Computed substitutions in a nanobody against a bacterial iron-sulfur cluster assembly accessory protein

The surface covered by the binder combines a greasy patch, formed by one face of a helix and neighbouring strands, with a rim of charged side chains. The target is an iron-sulfur cluster assembly accessory protein from bacteria, possibly a single domain of it, and the binder is a nanobody. Both the structures and the effects described here are a prediction model's plausible estimates; nothing was measured.

Target sequence: MNITLTDDAATRLRTLLENEGEDACIRIRETKIGAACKARIVLVLSIDEREDEDVEEEAGALPFVINSDLVDQYGEAFSVSLDGMKVPVVVAEG

Starting nanobody sequence: QVQLQESGGGLVQAGGSLRLSCAASGNTSRIFAVGWYRQAPGKERELVASITSYGITKYADSVKGRFTISRDNAKNTVYLQMNSLKPEDTAVYYCAATLDFTSPLLLGNEEVYSYWGQGTQVTVSS

Folding the sequences together gives this model.
């Protein structure tokens, strides 16, 4: 797995993890956005803990995890940055 | 991982005020955003207000200027202060939380929220 992480996103994510225990990770997961027939699946980030089926990668000294099924679906390359409202976001590159 | 419990509902006369509380327990430091939703009989559930861990708030047009969402991180509680209540505000009010880092513009989508309280009834009599 390969995480491309911008400096500002790394700083924000480190700050979010400061109040967490050493078991906390940054999780990539799918979620559904939109209503009814216009719903779409997107990737999002959250704070979580490791699970047995996870693939793990360190980037910017931060632990990232993703379920191995999602790597099979989206590939191994992901970009992590901040959006215009400074929310951490993730996009599959591959 | 996160449990939410609403309180503060009840019966109030039009023009009155109530403060709802959403107490969170479990992995509360991981909550990115909390939303208050309401559902009146025969209607779809709608977003009332949301607040992010960054303090960014959003309100439904029908409640702007009357309702205020806030949080107390020390108590792991999010509040909805409801002023100038109208009979149209009568509904079951739910708090909901997401751990997903989500743009405030998207927090109106119910499916973003993984954790929901059981709801508290607010009844505004004329």
């Amino acid at each position: 797995m390969n995480i491309t992480l911008t400096d500002d996103a790394a700083t924000r994510l480190r700050t979010l993890l400061e109040n967490e225990g050493e078991d906390a990770c940054i999780r990539i997961r799918e979620t559904k956005i939109g209503a009814a027939c216009k719903a779409r699946i997107v990737l999002v980030l959250s704070i979580d803990e490791r699970e047995d089926e996870d693939v793990e990668e360190e980037a910017g000294a931060l632990p990232f995890v993703i379920n191995s099924d999602l790597v099979d679906q989206y590939g191994e390359a992901f970009s992590v940055s901040l959006d215009g409202m400074k929310v951490p976001v993730v996009v599959a590159e591959g | 991982q996160v449990q939410l419990q609403e309180s503060g509902g009840g019966l109030v006369q039009a023009g009155g005020s109530l403060r709802l509380s959403c107490a969170a327990s479990g992995n509360t430091s991981r909550i990115f955003a909390v939303g208050w939703y309401r559902q009146a009989p025969g209607k779809e559930r709608e977003l009332v207000a949301s607040i992010t861990s960054y303090g960014i708030t959003k309100y439904a047009d029908s409640v702007k200027g009357r309702f205020t969402i806030s949080r107390d991180n020390a108590k792991n509680t999010v509040y909805l202060q409801m002023n100038s209540l109208k009979p149209e505000d009568t509904a079951v009010y739910y708090c909901a939380a997401t751990l997903d880092f989500t743009s405030p513009l998207l927090l109106g989508n119910e499916e973003v929220y993984s954790y929901w309280g059981q709801g508290t009834q607010v009844t505004v009599s004329s």

Residues are numbered sequentially along each chain as shown. In the starting model, Phe101 of the binder's CDR3 sat among the target's Leu13, Leu16, Leu45, Ser46, Ile47 and Pro88, and its backbone hydrogen-bonded with that of Leu45. Nearby, binder Asp100 formed a salt bridge with the target's Arg29 and touched Val44. In CDR1, binder Arg30 paired with the target's Glu20 and Glu49, Ser29 hydrogen-bonded to Glu20, and Phe32 lay against Val87. Tyr54 of CDR2 reached the target's Arg12, Val87 and the backbone of Lys86. Further along CDR3, Pro104 met the target's Met85, Leu106 met Ile33, and the Asn109 side chain hydrogen-bonded to the backbone of Gly34.

The first candidate carried F101T and was far inferior by the score to the starting design, which remained the best design so far. Phe101 had filled the greasy patch between the target's helix and strands, whereas Thr101 could not be placed reliably. Threonine is smaller and more polar, so it probably filled that patch poorly.

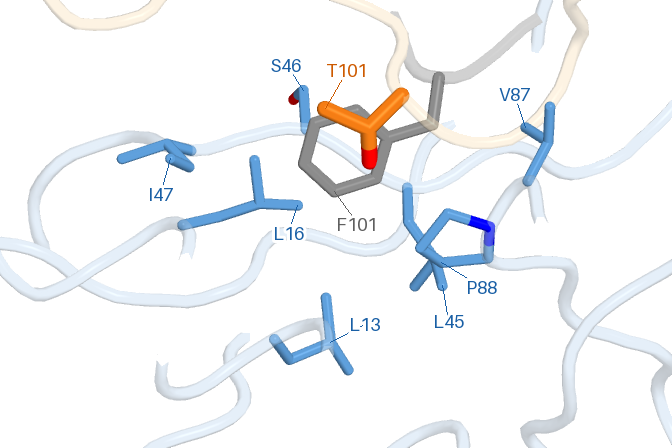
Close-up of F101T laid onto the earlier design's pose, with the old side chain in gray, the new one in orange and target residues including Leu13, Leu16, Leu45 and Pro88 in blue. Throughout, dashed lines are the polar contacts of just the one model drawn; the discussion ignores those that don't recur across predictions.

The next candidate combined F101I/N109V. By the score it was far inferior to the best design so far, and it was dropped. Ile101 kept the backbone hydrogen bond and its contacts with the target's Leu16, Leu45, Ser46 and Pro88, but lost Leu13 and Ile47. Val109 touched the target's Ile33 and gave up the hydrogen bond to the Gly34 backbone. New contacts from Ser103 to Asp83 and from Pro104 to Val87 did not compensate. Isoleucine's smaller, non-aromatic side chain may have covered the patch less fully, though the two substitutions could not be separated here.

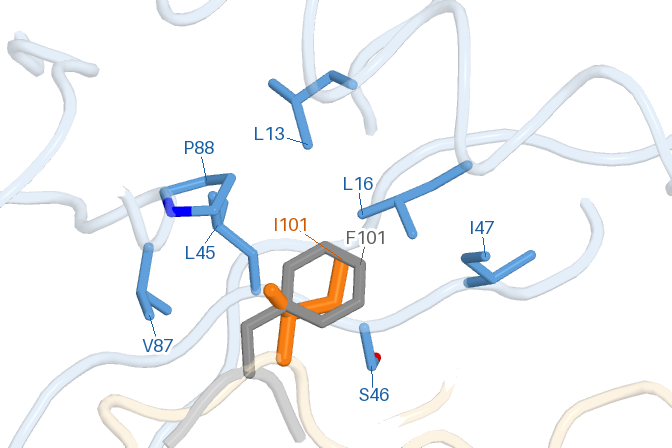
Close-up of F101I, with target residues Leu13, Leu16, Leu45, Ser46, Ile47, Val87 and Pro88.

D100F/L106P came next, and this candidate too was far inferior by the score, leaving the best design so far in place. Asp100 had paired with the target's Arg29 and touched Val44, while Leu106 had rested on Ile33. Neither replacement had a dependable position in the model. Phenylalanine cannot replace aspartate's charge, which may have contributed, but the share of each substitution is unknown.

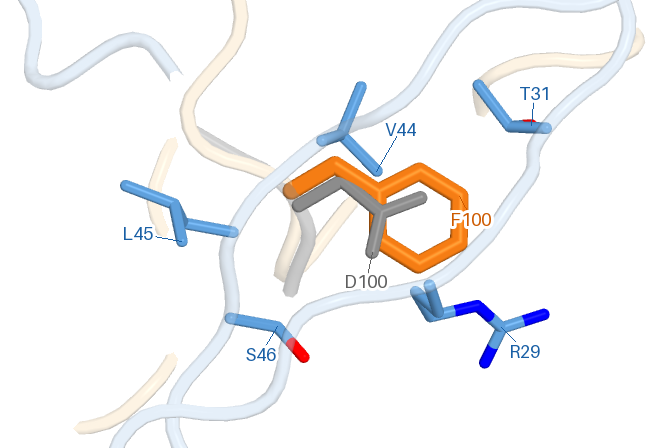
Close-up of D100F, with target residues Arg29, Thr31, Val44, Leu45 and Ser46.

F101I was then tested alone in the best design so far, and again the result was far inferior by the score. Ile101 retained the backbone hydrogen bond and the contacts with the target's Leu16, Leu45, Ser46 and Pro88, but not those with Leu13 and Ile47. Elsewhere, binder Phe32 left Val87, and Tyr54 lost its hydrogen bonds to Arg12 and to the Lys86 backbone. This single substitution showed that losing Phe101 was costly without any change at Asn109. The smaller side chain is again the likely reason.

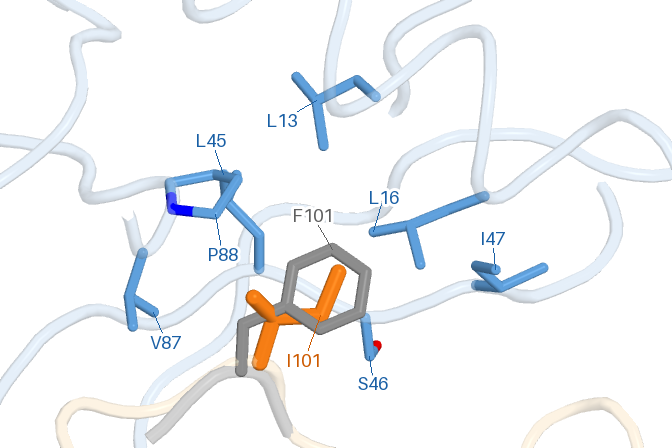
Close-up of F101I on its own, with target residues Leu13, Leu16, Leu45, Ser46, Ile47, Val87 and Pro88.

The candidate with F101H/P104E was far inferior by the score and was not carried forward. Phe101 had occupied the greasy patch and Pro104 had touched the target's Met85; the model gave no trustworthy placement for His101 or Glu104. Histidine is aromatic but more polar than phenylalanine, and glutamate brings a charge towards a largely nonpolar methionine. Either could have hurt, and the pair does not show which did.

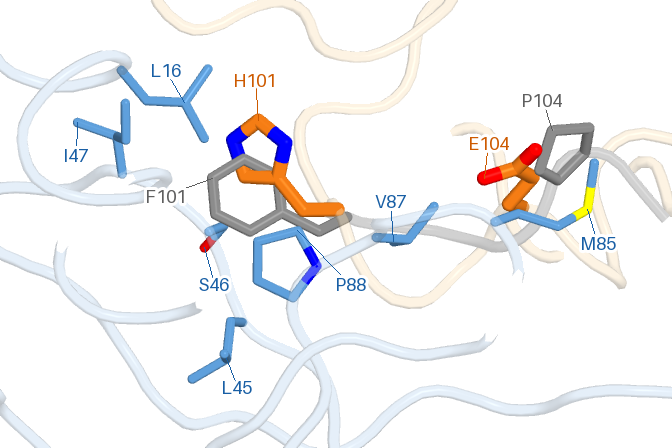
Close-up of F101H/P104E laid onto the earlier design's pose, with target residues including Leu45, Ile47, Met85 and Pro88.

With F101E as its only substitution, the following candidate was far inferior by the score to the best design so far. The contacts of Phe101 with the target's leucines, Ile47 and Pro88 had no reliable counterpart for Glu101. Placing a negative charge in a greasy patch is unfavorable, which probably accounts for much of the loss.

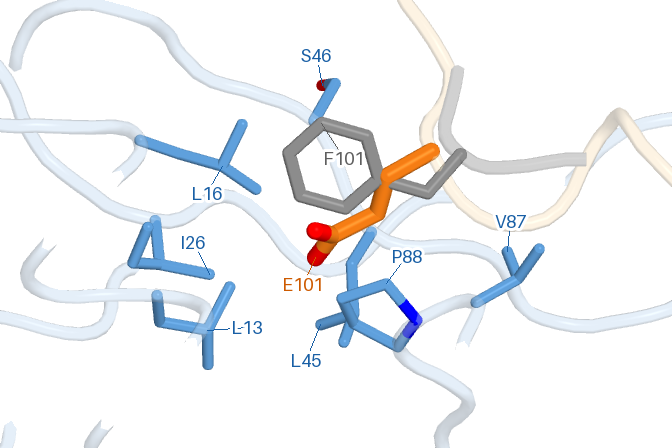
Close-up of F101E laid onto the earlier design's pose, with target residues including Leu13, Leu16, Ile26, Leu45 and Pro88.

K58N/L105P/V112L gave a candidate that was superior by the score, and it became the best design so far. None of the three positions had been a major contact. Residue 58 did not touch the target before or after, Leu105 gave up a slight contact with Met85, and a light touch on the target's Lys32 and Ile33 by Val112 became one on Thr31 by Leu112. The clearer gains lay elsewhere: binder Tyr54 settled against Lys86, Ile56 against Met85, and Ser103 hydrogen-bonded to Asp83. These contacts may have helped, but no single substitution can be credited.

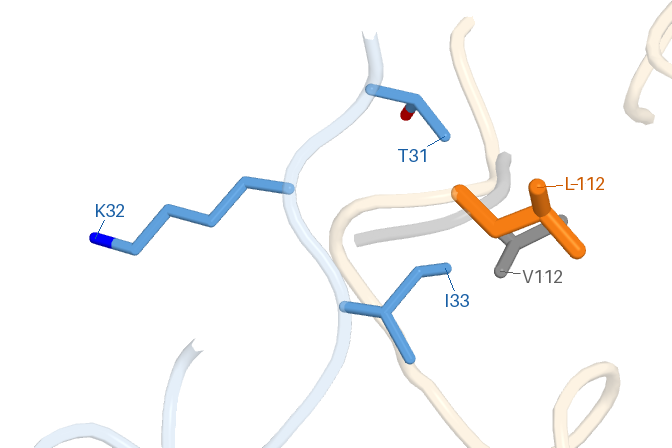
Close-up of V112L, with target residues Thr31, Lys32 and Ile33.

Next, S29F/S103N was introduced into this new best design so far, and the candidate was far inferior by the score. Ser29 had hydrogen-bonded to the target's Glu20; Phe29 only lay against it. Binder Arg30 lost its own contact and salt bridge with Glu20, and Phe32 left Val87. Asn103 kept the hydrogen bond to Asp83, and Tyr54 gained contact with Leu16. Phenylalanine cannot offer glutamate a side-chain hydrogen bond, a plausible contribution to the loss, although S103N was also present.

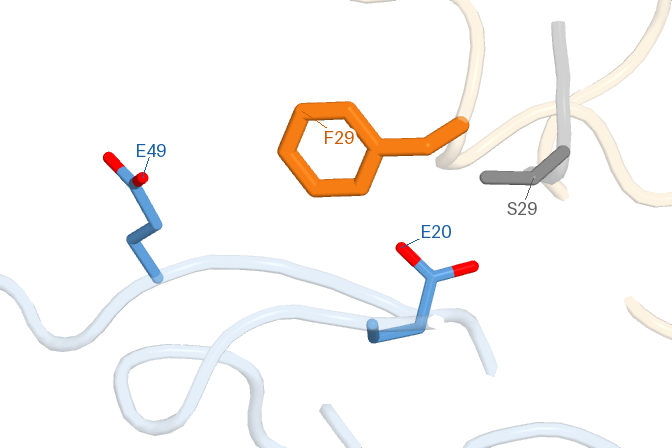
Close-up of S29F, with target residues Glu20 and Glu49.

The single substitution Y113N produced a candidate superior by the score to the best design so far, and it was carried forward. Neither Tyr113 nor Asn113 touched the target. Around the interface, binder Phe32 and Tyr54 gained contact with Leu16 and Pro105 with Met85, while Tyr54 left Val87 and Leu106 left Ile33. With contacts both won and lost, the model does not clearly explain the improvement.

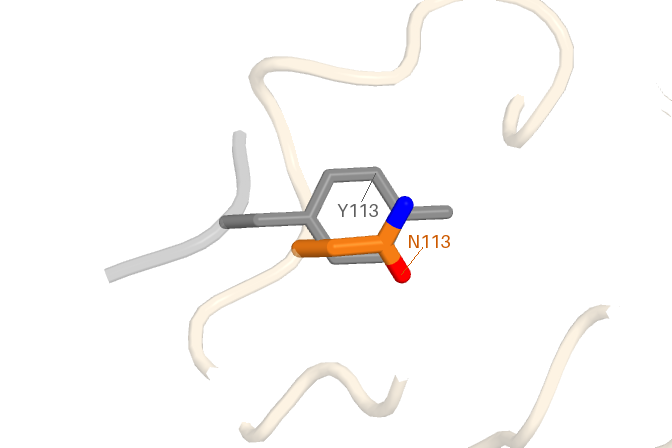
Close-up of Y113N, where no target residue is close enough to be drawn.

S29Y/R30E/I56L followed, and by the score this candidate was far inferior. Ser29 and Arg30 had both engaged the target's Glu20, Arg30 had also paired with Glu49, and Ile56 had rested on Met85. No replacement could be positioned with confidence. Glu30 would put a negative charge near two target glutamates, so repulsion is a likely contributor, but the other two substitutions may also have mattered.

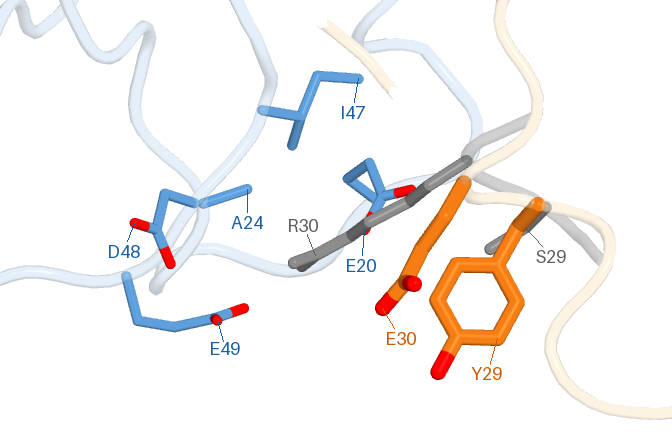
Close-up of S29Y/R30E laid onto the earlier design's pose, with target residues Glu20, Ala24, Ile47, Asp48 and Glu49.

For F32P/L99E/D100S, the outcome was far inferior by the score, and the best design so far stood. Phe32 had touched the target's Leu16 and Val87; Pro32 reached neither. Ser100 kept contact with Val44 but lost the salt bridge to Arg29. Glu99 only lightly met Arg29 and Ser46, where Leu99 had grazed Ser46, and Tyr54 lost its contacts with Lys86. The loss of an aromatic side chain at position 32 and a charge at position 100 may both have counted.

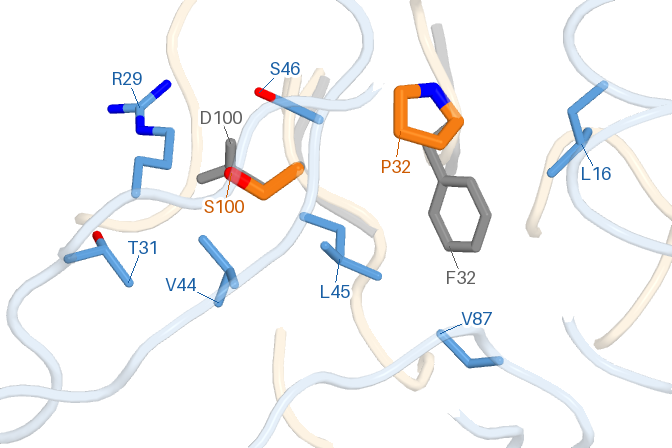
Close-up of F32P/D100S, with target residues Leu16, Arg29, Thr31, Val44, Leu45, Ser46 and Val87.

F101I returned, now in the improved background, and was still far inferior by the score. Ile101 kept its backbone hydrogen bond and contacts with the target's Leu16, Leu45 and Pro88, but lost Leu13, Ser46 and Ile47. Tyr54 also moved off Lys86. The substitutions made since the earlier test had not made the patch tolerant of this smaller side chain.

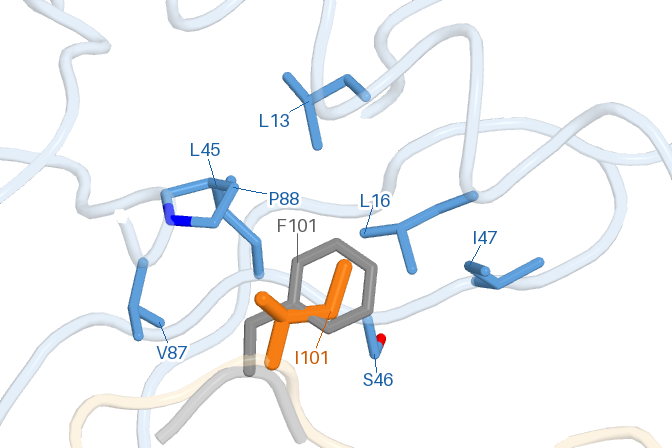
Close-up of F101I in the later background, with target residues Leu13, Leu16, Leu45, Ser46, Ile47, Val87 and Pro88.

The candidate bearing D100L/T102V was superior by the score and became the best design so far. Leu100 gave up the salt bridge with the target's Arg29, kept Val44 and added Thr31. Val102 lightly touched Val44 as well as Val87, which Thr102 had already grazed. More nonpolar surface beside Val44 may have outweighed the lost charge pair, though the two substitutions were tested only together.

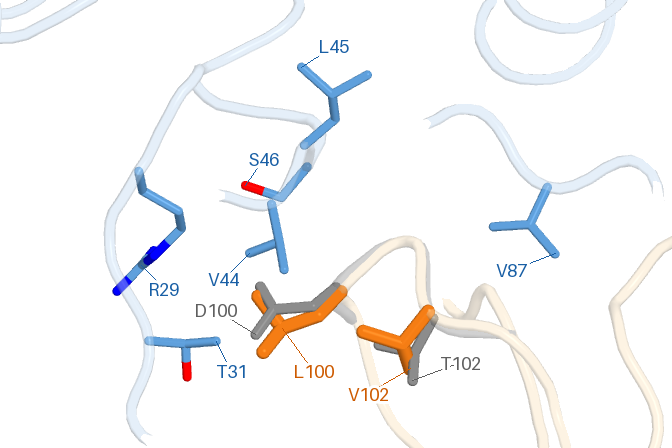
Close-up of D100L/T102V, with target residues Arg29, Thr31, Val44, Leu45, Ser46 and Val87.

L100K/V102M/P105V was then tried, and the candidate proved far inferior by the score. Leu100 had rested on the target's Thr31 and Val44, Val102 had brushed Val44 and Val87, and Pro105 had met Met85. None of the new side chains had a reliable position. Lysine brings a charge to a spot where leucine had made nonpolar contact, a possible cause that the accompanying substitutions leave unproven.

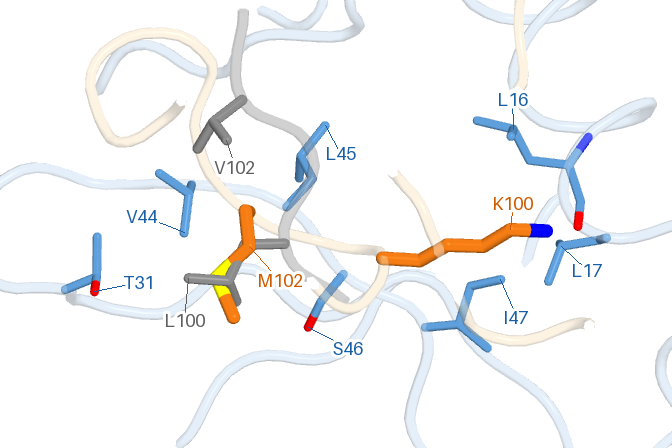
Close-up of L100K/V102M laid onto the earlier design's pose, with target residues including Leu16, Thr31, Val44 and Leu45.

N109H yielded a candidate level with the best design so far by the score, so it was not carried forward. His109 kept contact with the target's Ile33 but lost the hydrogen bond that Asn109 had made to the Gly34 backbone. That bond therefore seems to have contributed little, or its loss was offset.

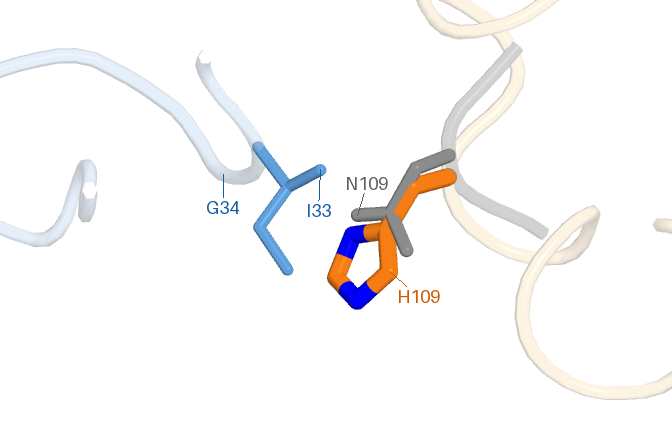
Close-up of N109H, with target residues Ile33 and Gly34.

Finally in this series, R30L/P105L/E111Q was inferior by the score, plainly though not drastically, and the best design so far was retained. Leu30 still touched the target's Ile47 but lost Glu20 and both salt bridges, to Glu20 and Glu49. Leu105 kept Met85, Gln111 exchanged a hydrogen bond to the Gly34 backbone for one to that of Lys32, and Val102 made fuller contact with Val44. The lost charge pairing is the likeliest reason, although the substitutions were not separated.

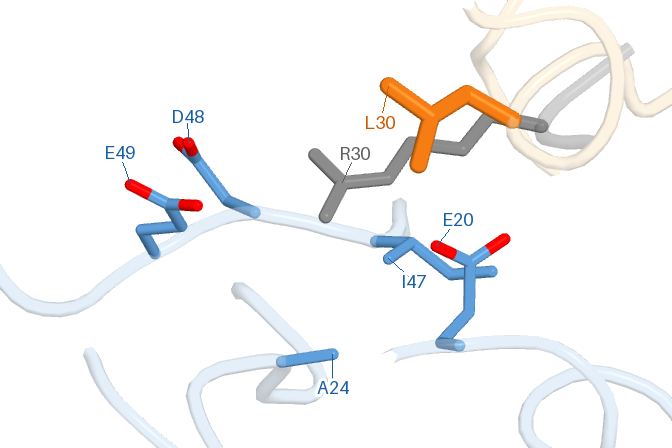
Close-up of R30L, with target residues Glu20, Ala24, Ile47, Asp48 and Glu49.

The overall best was therefore the candidate with D100L/T102V, which also carried K58N, L105P, V112L and Y113N. It was far superior by the score to the starting design.

Final nanobody sequence: QVQLQESGGGLVQAGGSLRLSCAASGNTSRIFAVGWYRQAPGKERELVASITSYGITNYADSVKGRFTISRDNAKNTVYLQMNSLKPEDTAVYYCAATLLFVSPPLLGNEELNSYWGQGTQVTVSS

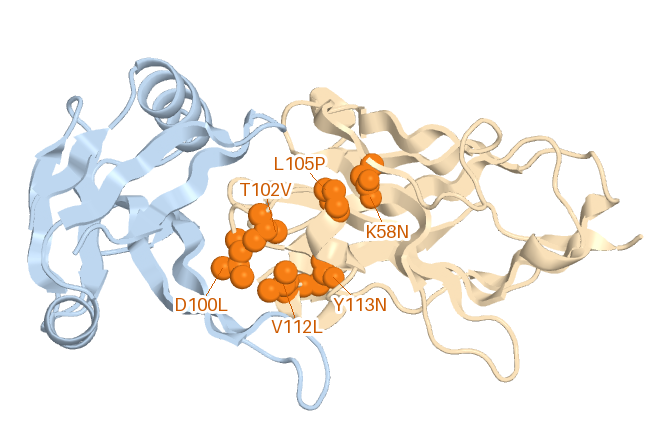
The whole final complex, with the target in pale blue, the binder in pale orange and the side chains that differ from the start as orange spheres.

Taken together, the predictions favor a binder that fills the target's greasy patch around Leu13, Leu16, Leu45, Ile47 and Pro88 with a large, nonpolar aromatic side chain. Phe101 did this, and threonine, glutamate and isoleucine each failed there as single substitutions; histidine failed alongside P104E. At position 30 the predictions favor a positive charge facing the target's Glu20 and Glu49, since both glutamate and leucine coincided with losses, though always in company. A small, hydrogen-bonding serine at position 29 looks preferable to a bulky aromatic, with the same reservation. Position 100, beside Thr31 and Val44, appears to suit leucine; phenylalanine, serine and lysine all accompanied large losses, but none was tested alone. Phe32 is best kept for its contacts with Leu16 and Val87, as its one replacement, proline, came within a failed combination. Tyr54 made repeated contacts with Arg12 and Lys86 but was never varied, so its importance remains untested. Position 109 tolerated histidine as well as asparagine, and Y113N helped without touching the target, a reminder that contacts alone do not explain every gain. Above all, the predictions advise against shrinking or charging residue 101, and against placing negative charge opposite the target's glutamates.